# A helical minibinder against ribosomal protein eL22

The starting design is a 75-residue minibinder that lays two helices against large ribosomal subunit protein eL22 from Carpediemonas membranifera.

Target sequence: MSKATKFVVDCMQPIRDEIFEISDFHQYLIEHFKVGKNGKAGQLGDDVTIKMEKYSVIIVSKDAFAKRYLKYLAAKFLKKNDLRDYLRIVANAKNSYQLRYYSVDEETEEQE

Starting binder sequence: SEEEEERMEKLKKRLRRLIKLKKRVGKAIKKKMKEIEEGEGDEETEEHLKQLLDIYPKIKRKAREVVEEMEELEQ

Predicted complex (target, then binder):
């Protein structure tokens, strides 16, 4: 049986608020995801598939990659769109991240 | 100079993005306030509104900072 691992980035709150389009995030990941040691951005091959759902982007990978790499790409997307100061990326499960607004009482820790 | 023109163009693009973001957050605020007025609000809705109300003035302040930087570049 093929051993593919599923990773999720849940963007429900900002997407419902129409802060950005899920298709823009999906396209960003397709263009910037590097597969493997010698991979180039935008060349996923057969080992990685990036799917789009209404509120989430899903990465299905036969290739091993660090979960933190996905956080890094999501953070860069947010920075490119001037969203980094308002949205944080939280690990909410083993293979999942969630985009959340900073709490009212929480200081912004990741700045430009 | 060419360097000043490049910098001005980057600032203009950033300003346009911040203005758009401000509009989107403002729209989300109005929507959440309407939900609460109509009795649809729960604890999660109220927390979400508080987060957006906190963010809105921060976006406005950042946009003002970009405008000030553009004004300084023109001097």
């Amino acid at each position: 049986m093929s051993k593919a691992t599923k990773f999720v980035v849940d963007c429900m709150q900002p997407i419902r608020d129409e802060i950005f389009e899920i298709s823009d995030f999906h396209q960003y990941l397709i263009e910037h995801f590097k597969v493997g040691k010698n991979g180039k951005a935008g060349q996923l091959g057969d080992d990685v598939t990036i799917k789009m759902e209404k509120y989430s982007v899903i990465i299905v990978s036969k290739d091993a990659f660090a979960k933190r790499y996905l956080k890094y790409l999501a953070a860069k997307f947010l920075k490119k769109n001037d969203l980094r100061d308002y949205l944080r990326i939280v690990a909410n499960a083993k293979n999942s991240y969630q985009l959340r607004y900073y709490s009212v009482d929480e200081e912004t820790e990741e700045q430009e | 100079s060419e360097e000043e023109e490049e910098r001005m163009e980057k600032l203009k693009k950033r300003l346009r993005r911040l203005i758009k973001l401000k509009k989107r957050v403002g729209k989300a605020i109005k929507k959440k306030m309407k939900e609460i007025e109509e009795g649809e609000g729960d604890e999660e809705t109220e927390e979400h509104l508080k987060q957006l109300l906190d963010i809105y003035p921060k976006i406005k302040r950042k946009a003002r900072e970009v405008v000030e930087e553009m004004e300084e570049l023109e001097q």

Every structure and effect described here comes from computational prediction, not measurement.

The binder's first helix faces an acidic surface, pairing Arg14 and Arg17 with target Asp82, and Lys27 with target Glu18, while its Leu21 rests against target Leu83 and Tyr86. The second helix covers target Tyr86 and Tyr101 with His48, Gln51, Leu52, Ile55 and Ile59.

Each variant is compared with the parent sequence, the best design so far, from which it is made. All mutations are in the binder, and target residues are identified as such.

## The tyrosine patch and its neighbours

Q: Leu52, on the second helix, touches target Tyr101. Where does the Leu52→Trp variant land relative to the parent sequence?

A: Far below it, by prediction. The binder has no reliable placement, perhaps because the bulky indole cannot fit where leucine sits.

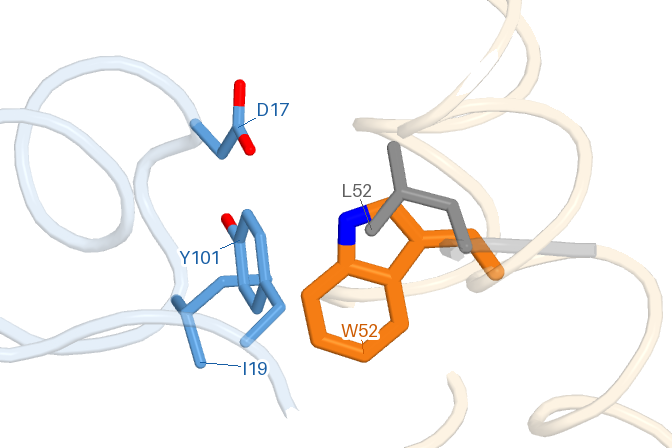
Leu52→Trp, with the old side chain in gray, the new one in orange, and target Asp17, Ile19 and Tyr101 in blue. Each close-up shows one of several predicted models, with close polar atoms joined by dashes; only those that persist from model to model count as bonds in the text.

Q: On the first helix, Leu18 touches target Asp82, and Arg24 lies against target Ile19 and hydrogen-bonds to its backbone. On the second, Lys50 grazes target Val104. How do Leu18→His, Arg24→Asn and Lys50→Phe together affect the binder?

A: It is predicted to underperform the parent sequence. His18 adds a hydrogen bond to target Tyr86, Asn24 shifts to target Glu18 and its backbone, and Phe50 finds no lasting partner. Arg14 also loses its salt bridge. Removing positive charge near an acidic surface may contribute, but no single mutation can be blamed.

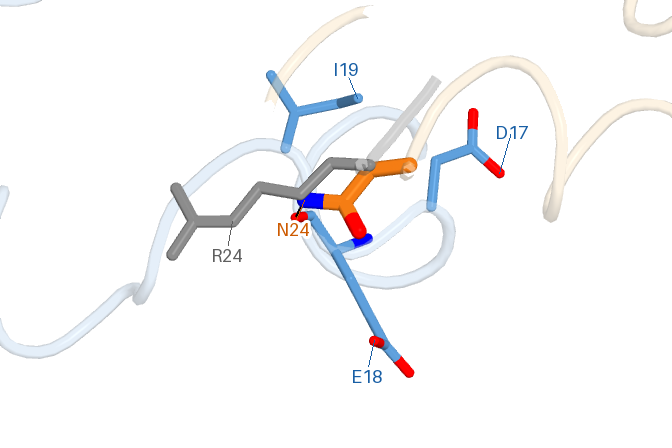
Arg24→Asn beside target Asp17, Glu18 and Ile19.

Q: Ile55, on the second helix, contacts target Tyr86 and Tyr101. Is Ile55→Met likely to hurt the interaction?

A: No, it is predicted to help, and Met55 is carried forward. It meets the same tyrosines, so the contacts alone do not explain the gain. A flexible, unbranched chain may settle against the rings more comfortably.

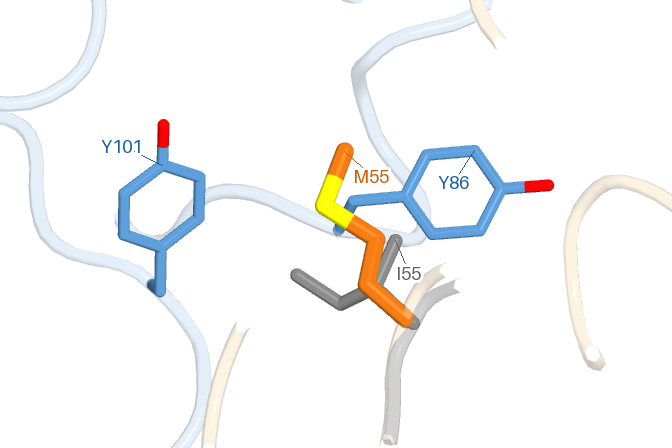
Ile55→Met with target Tyr86 and Tyr101.

Q: Leu52 still rests on target Tyr101. Where does Leu52→Ala land?

A: Far below the parent sequence in the prediction, with no dependable binding position. A methyl group probably leaves empty the space that leucine fills. With the tryptophan result, this suggests a narrow size preference.

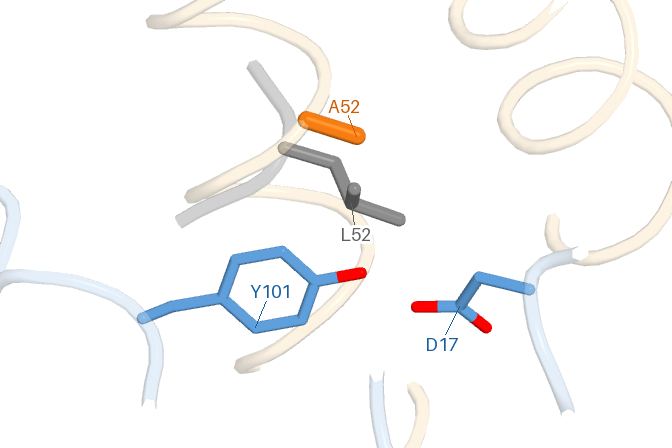
Leu52→Ala near target Asp17 and Tyr101.

Q: Leu21, on the first helix, now nestles against target Ile19, Leu83 and Tyr86. How does Leu21→Asp affect the binder?

A: It is expected to underperform by a wide margin. No convincing complex emerges, probably because burying a carboxylate among hydrophobic side chains strips away its water without offering a compensating partner.

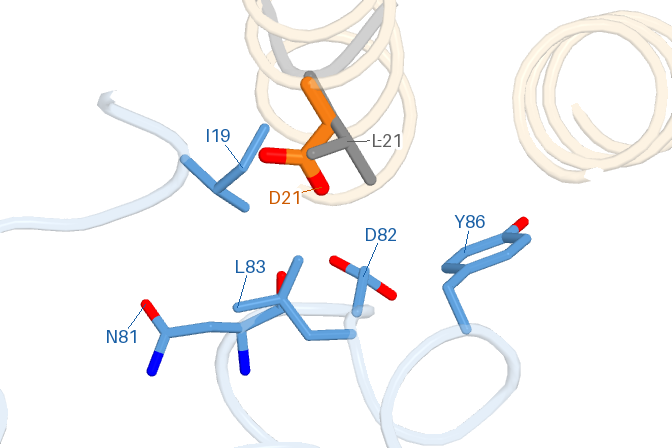
Leu21→Asp overlaid on the parent's pose, with target Ile19, Asn81, Asp82, Leu83 and Tyr86.

## The polar rim

Q: Arg14 forms a salt bridge with target Asp82, which Leu18 also touches, and second-helix Asp54 contacts target Val104. Are Arg14→Ala, Leu18→Glu and Asp54→Glu together likely to hurt?

A: Yes, the predicted loss is large. Ala14 loses contact, Glu18 sits near target Asp82, and Glu54 approaches target Glu107 while keeping its valine contact. Arg17 also loses its salt bridge. Trading attraction for repulsion is a plausible cause, though each mutation's share is unknown.

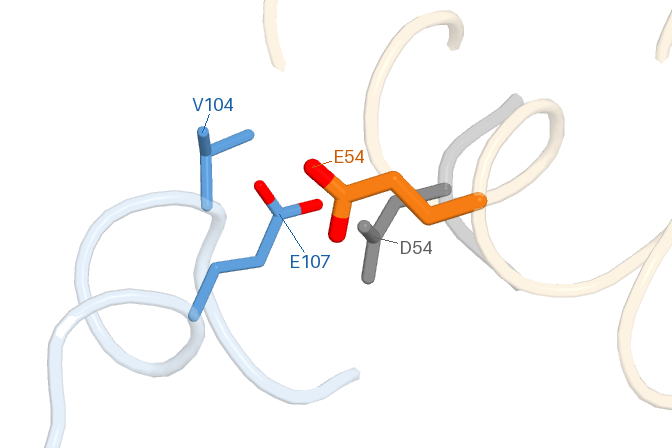
Asp54→Glu with target Val104 and Glu107.

Q: Arg24 engages target Ile19, Lys50 brushes target Val104, and Gln51 leans on target Tyr101. Where does a variant with Arg24→Tyr, Lys50→Glu and Gln51→Thr land?

A: It is computed to fall far below the parent sequence. Its placement is too uncertain to reveal new contacts. Disturbing both helices while making the binder more negative may be responsible.

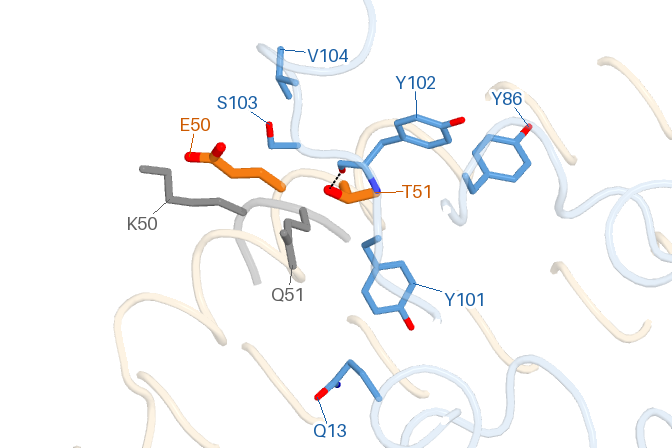
Gln51→Thr and Lys50→Glu with target Gln13, Tyr86 and Tyr101 through Val104.

Q: Arg17 pairs with target Asp82, second-helix Glu47 skims target Val104, and Leu52 contacts target Tyr101. What is the combined effect of Arg17→Glu, Glu47→Gln and Leu52→Phe?

A: The variant is predicted to underperform. Glu17 pairs with target Lys80, Gln47 grazes target Ser103, and Phe52 reaches target Asp17, Ile19 and Tyr101. Salt bridges appear elsewhere, but Leu21 leaves target Tyr86 and Arg24 leaves target Ile19. The larger ring may displace the first helix, although its effect is not isolated.

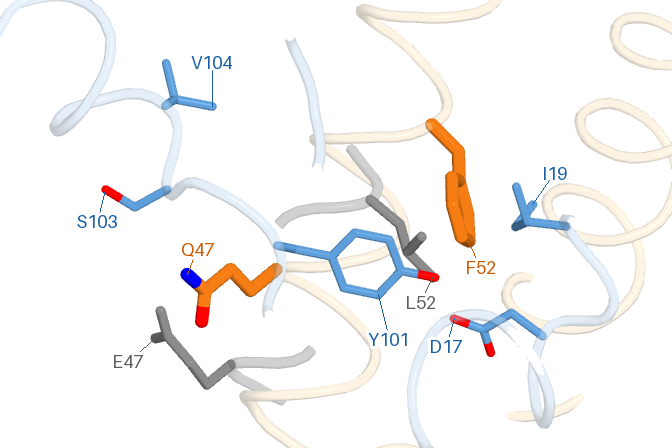
Leu52→Phe and Glu47→Gln with target Asp17, Ile19, Tyr101, Ser103 and Val104.

## Along the second helix

Q: His48 hydrogen-bonds to target Asp17 and touches target Tyr101. Is His48→Leu likely to hurt?

A: No, the modelled interaction improves, and Leu48 joins the parent sequence. It lies against target Gln13 and Tyr101, while Arg24 and Lys32 gain salt bridges to target Glu21 and Asp17, respectively. A nonpolar side chain may suit the tyrosine and free the aspartate for a charged partner.

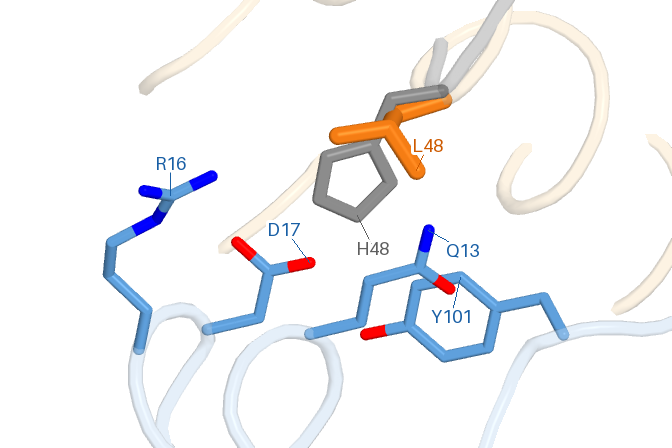
His48→Leu among target Gln13, Arg16, Asp17 and Tyr101.

Q: First-helix Lys31 has no lasting target contact, Leu48 touches target Gln13 and Tyr101, and Asp54 meets target Val104 near Glu107. Where does a variant with Lys31→Ala, Leu48→Thr and Asp54→Leu land?

A: Below the parent sequence, by prediction. Thr48 hydrogen-bonds to target Gln13 and still touches the tyrosine, while Leu54 keeps the valine contact. A smaller, more polar residue at 48 may cover the ring less well, but the other mutations could also matter.

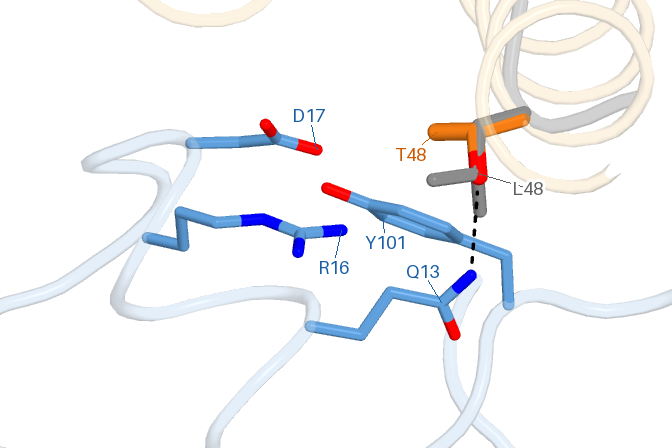
Leu48→Thr among target Gln13, Arg16, Asp17 and Tyr101.

Q: Leu52 contacts target Tyr101, Asp54 contacts target Val104, and Lys58 forms a salt bridge with target Glu107. How do Leu52→Asp, Asp54→Lys and Lys58→Arg affect the binder?

A: It is expected to do far worse than the parent sequence, and it cannot be placed reliably. A charge at the sensitive position 52 is the leading suspect, though not a proven cause.

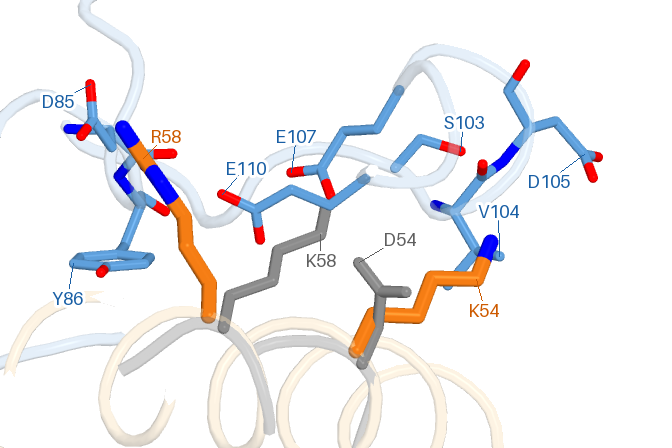
Lys58→Arg and Asp54→Lys overlaid on the parent's pose, with target residues including Asp85, Tyr86, Val104 and Glu107.

## The flanks of both helices

Q: Leu18 touches target Asp82, while Lys27 and second-helix Arg61 form salt bridges with target Glu18 and Glu112, respectively. Are Leu18→Met, Lys27→Arg and Arg61→Glu likely to hurt?

A: No, the predicted interaction stays about the same, and the parent sequence is retained. Met18 moves to target Tyr86, and neither Arg27 nor Glu61 holds a partner. The lost salt bridges may be worth little, or the methionine may compensate.

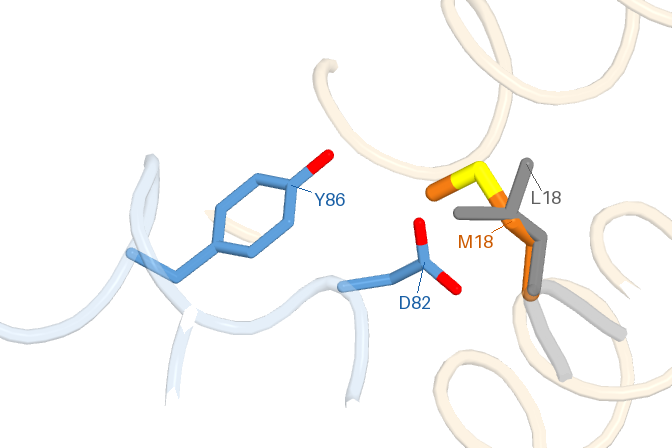
Leu18→Met with target Asp82 and Tyr86.

Q: Ile59, on the second helix, rests against target Tyr86. Where does Ile59→Ala land?

A: The prediction puts it far below the parent sequence. Ala59 makes a backbone hydrogen bond to that tyrosine, Lys58 also touches it, and Lys62 pairs with target Asp85. These additions apparently cannot replace isoleucine's hydrophobic bulk.

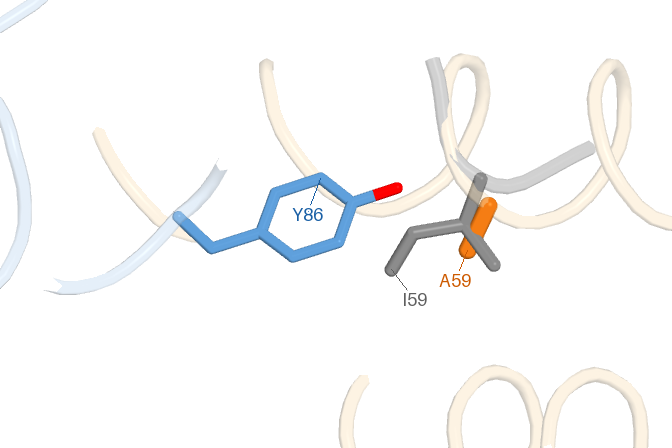
Ile59→Ala beside target Tyr86.

Q: Glu65, farther along the second helix, has no persistent target contact. How does Glu65→Gln affect the binder?

A: It is predicted to roughly match the parent sequence, which stays in place. Gln65 is equally unengaged, so this charge probably matters little.

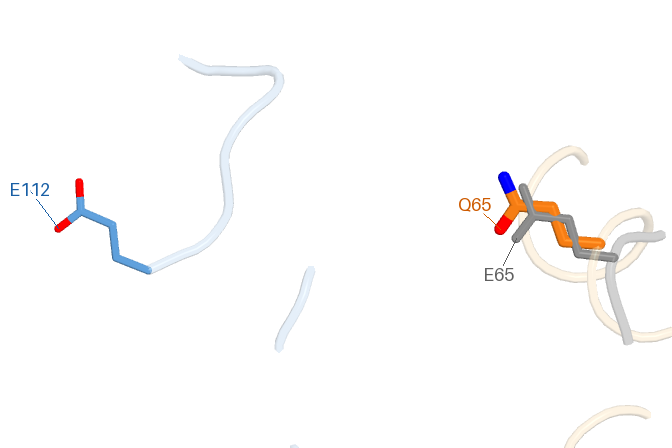
Glu65→Gln with target Glu112.

Q: Ala28, on the first helix, sits against target Asp17. Is Ala28→Asn likely to hurt?

A: Yes, the computed loss is large, and no trustworthy binding position remains. The helix may pass too close to the target here to accommodate a larger, polar side chain.

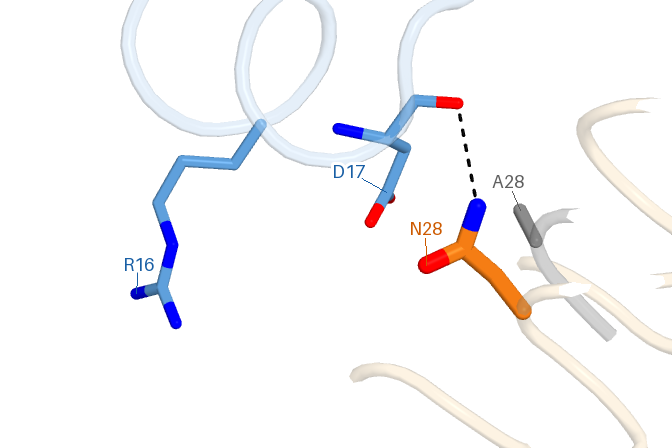
Ala28→Asn beside target Arg16 and Asp17.

## Around target Tyr101

Q: Met55 touches target Tyr86 and Tyr101. Where does Met55→Phe land?

A: Far below the parent sequence, as modelled. Phe55 touches the same tyrosines, leaving the loss unexplained by contacts. A rigid ring may fit poorly where methionine can bend.

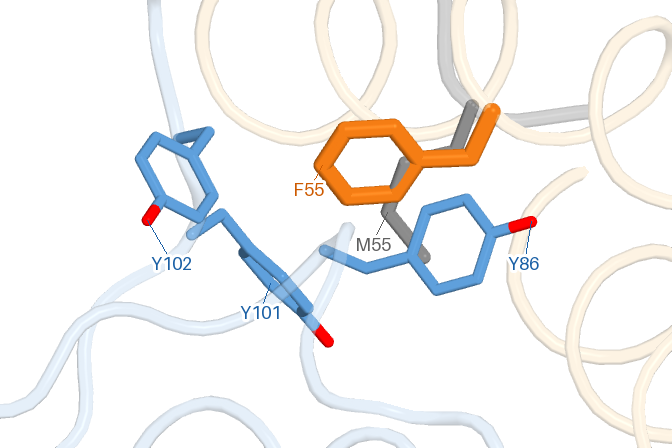
Met55→Phe with target Tyr86, Tyr101 and Tyr102.

Q: First-helix Lys27 and Lys32 pair with target Glu18 and Asp17, respectively, and Gln51 contacts target Tyr101. How do Lys27→Arg, Lys32→His and Gln51→Ile affect the binder?

A: It is predicted to outperform the parent sequence, and all three mutations are kept. Arg27 has no stable partner, His32 hydrogen-bonds to target Asp17, and Ile51 contacts target Tyr101 and Ser103. Arg24 moves its hydrogen bond from the backbone of target Ile19 to that of Glu18. Extra nonpolar cover for the tyrosine may help, but no variant isolates it.

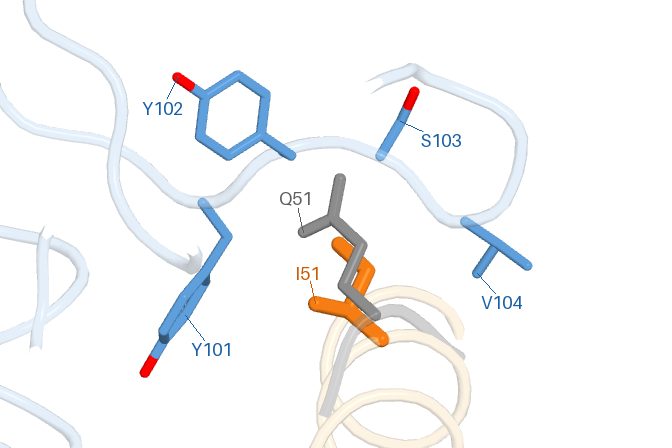
Gln51→Ile with target Tyr101, Tyr102, Ser103 and Val104.

## The whole interface

The best design carries Lys27→Arg, Lys32→His, His48→Leu, Gln51→Ile and Ile55→Met. It is predicted to be far better than the start, with a confidently modelled interface.

Final binder sequence: SEEEEERMEKLKKRLRRLIKLKKRVGRAIKKHMKEIEEGEGDEETEELLKILLDMYPKIKRKAREVVEEMEELEQ

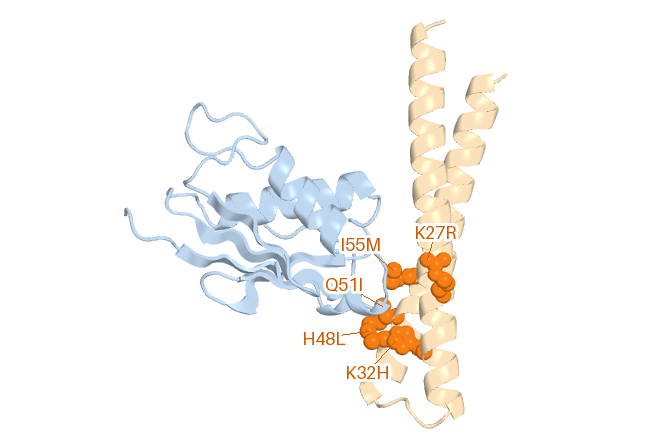
The final complex, with the target in pale blue, the binder in pale orange, and side chains that differ from the start as orange spheres.

The predictions favor a closely fitted, nonaromatic hydrophobic surface over target Leu83, Tyr86 and Tyr101: binder Leu21, Leu48, Leu52, Met55 and Ile59, with less direct support for Ile51. They also favor keeping small Ala28 against target Asp17.

Around that core, they favor complementing the target's acids, with binder Arg14 and Arg17 at target Asp82, binder Arg24 along target Glu18 to Glu21, and a hydrogen-bond donor at binder position 32. These positions change only in combination, so their individual importance is less certain.

The predictions argue against aromatic rings at binder positions 52 and 55, alanine at 52 or 59, and acidic residues in the core or facing target Asp82. New salt bridges at the rim do not appear to make up for a poorly fitted core.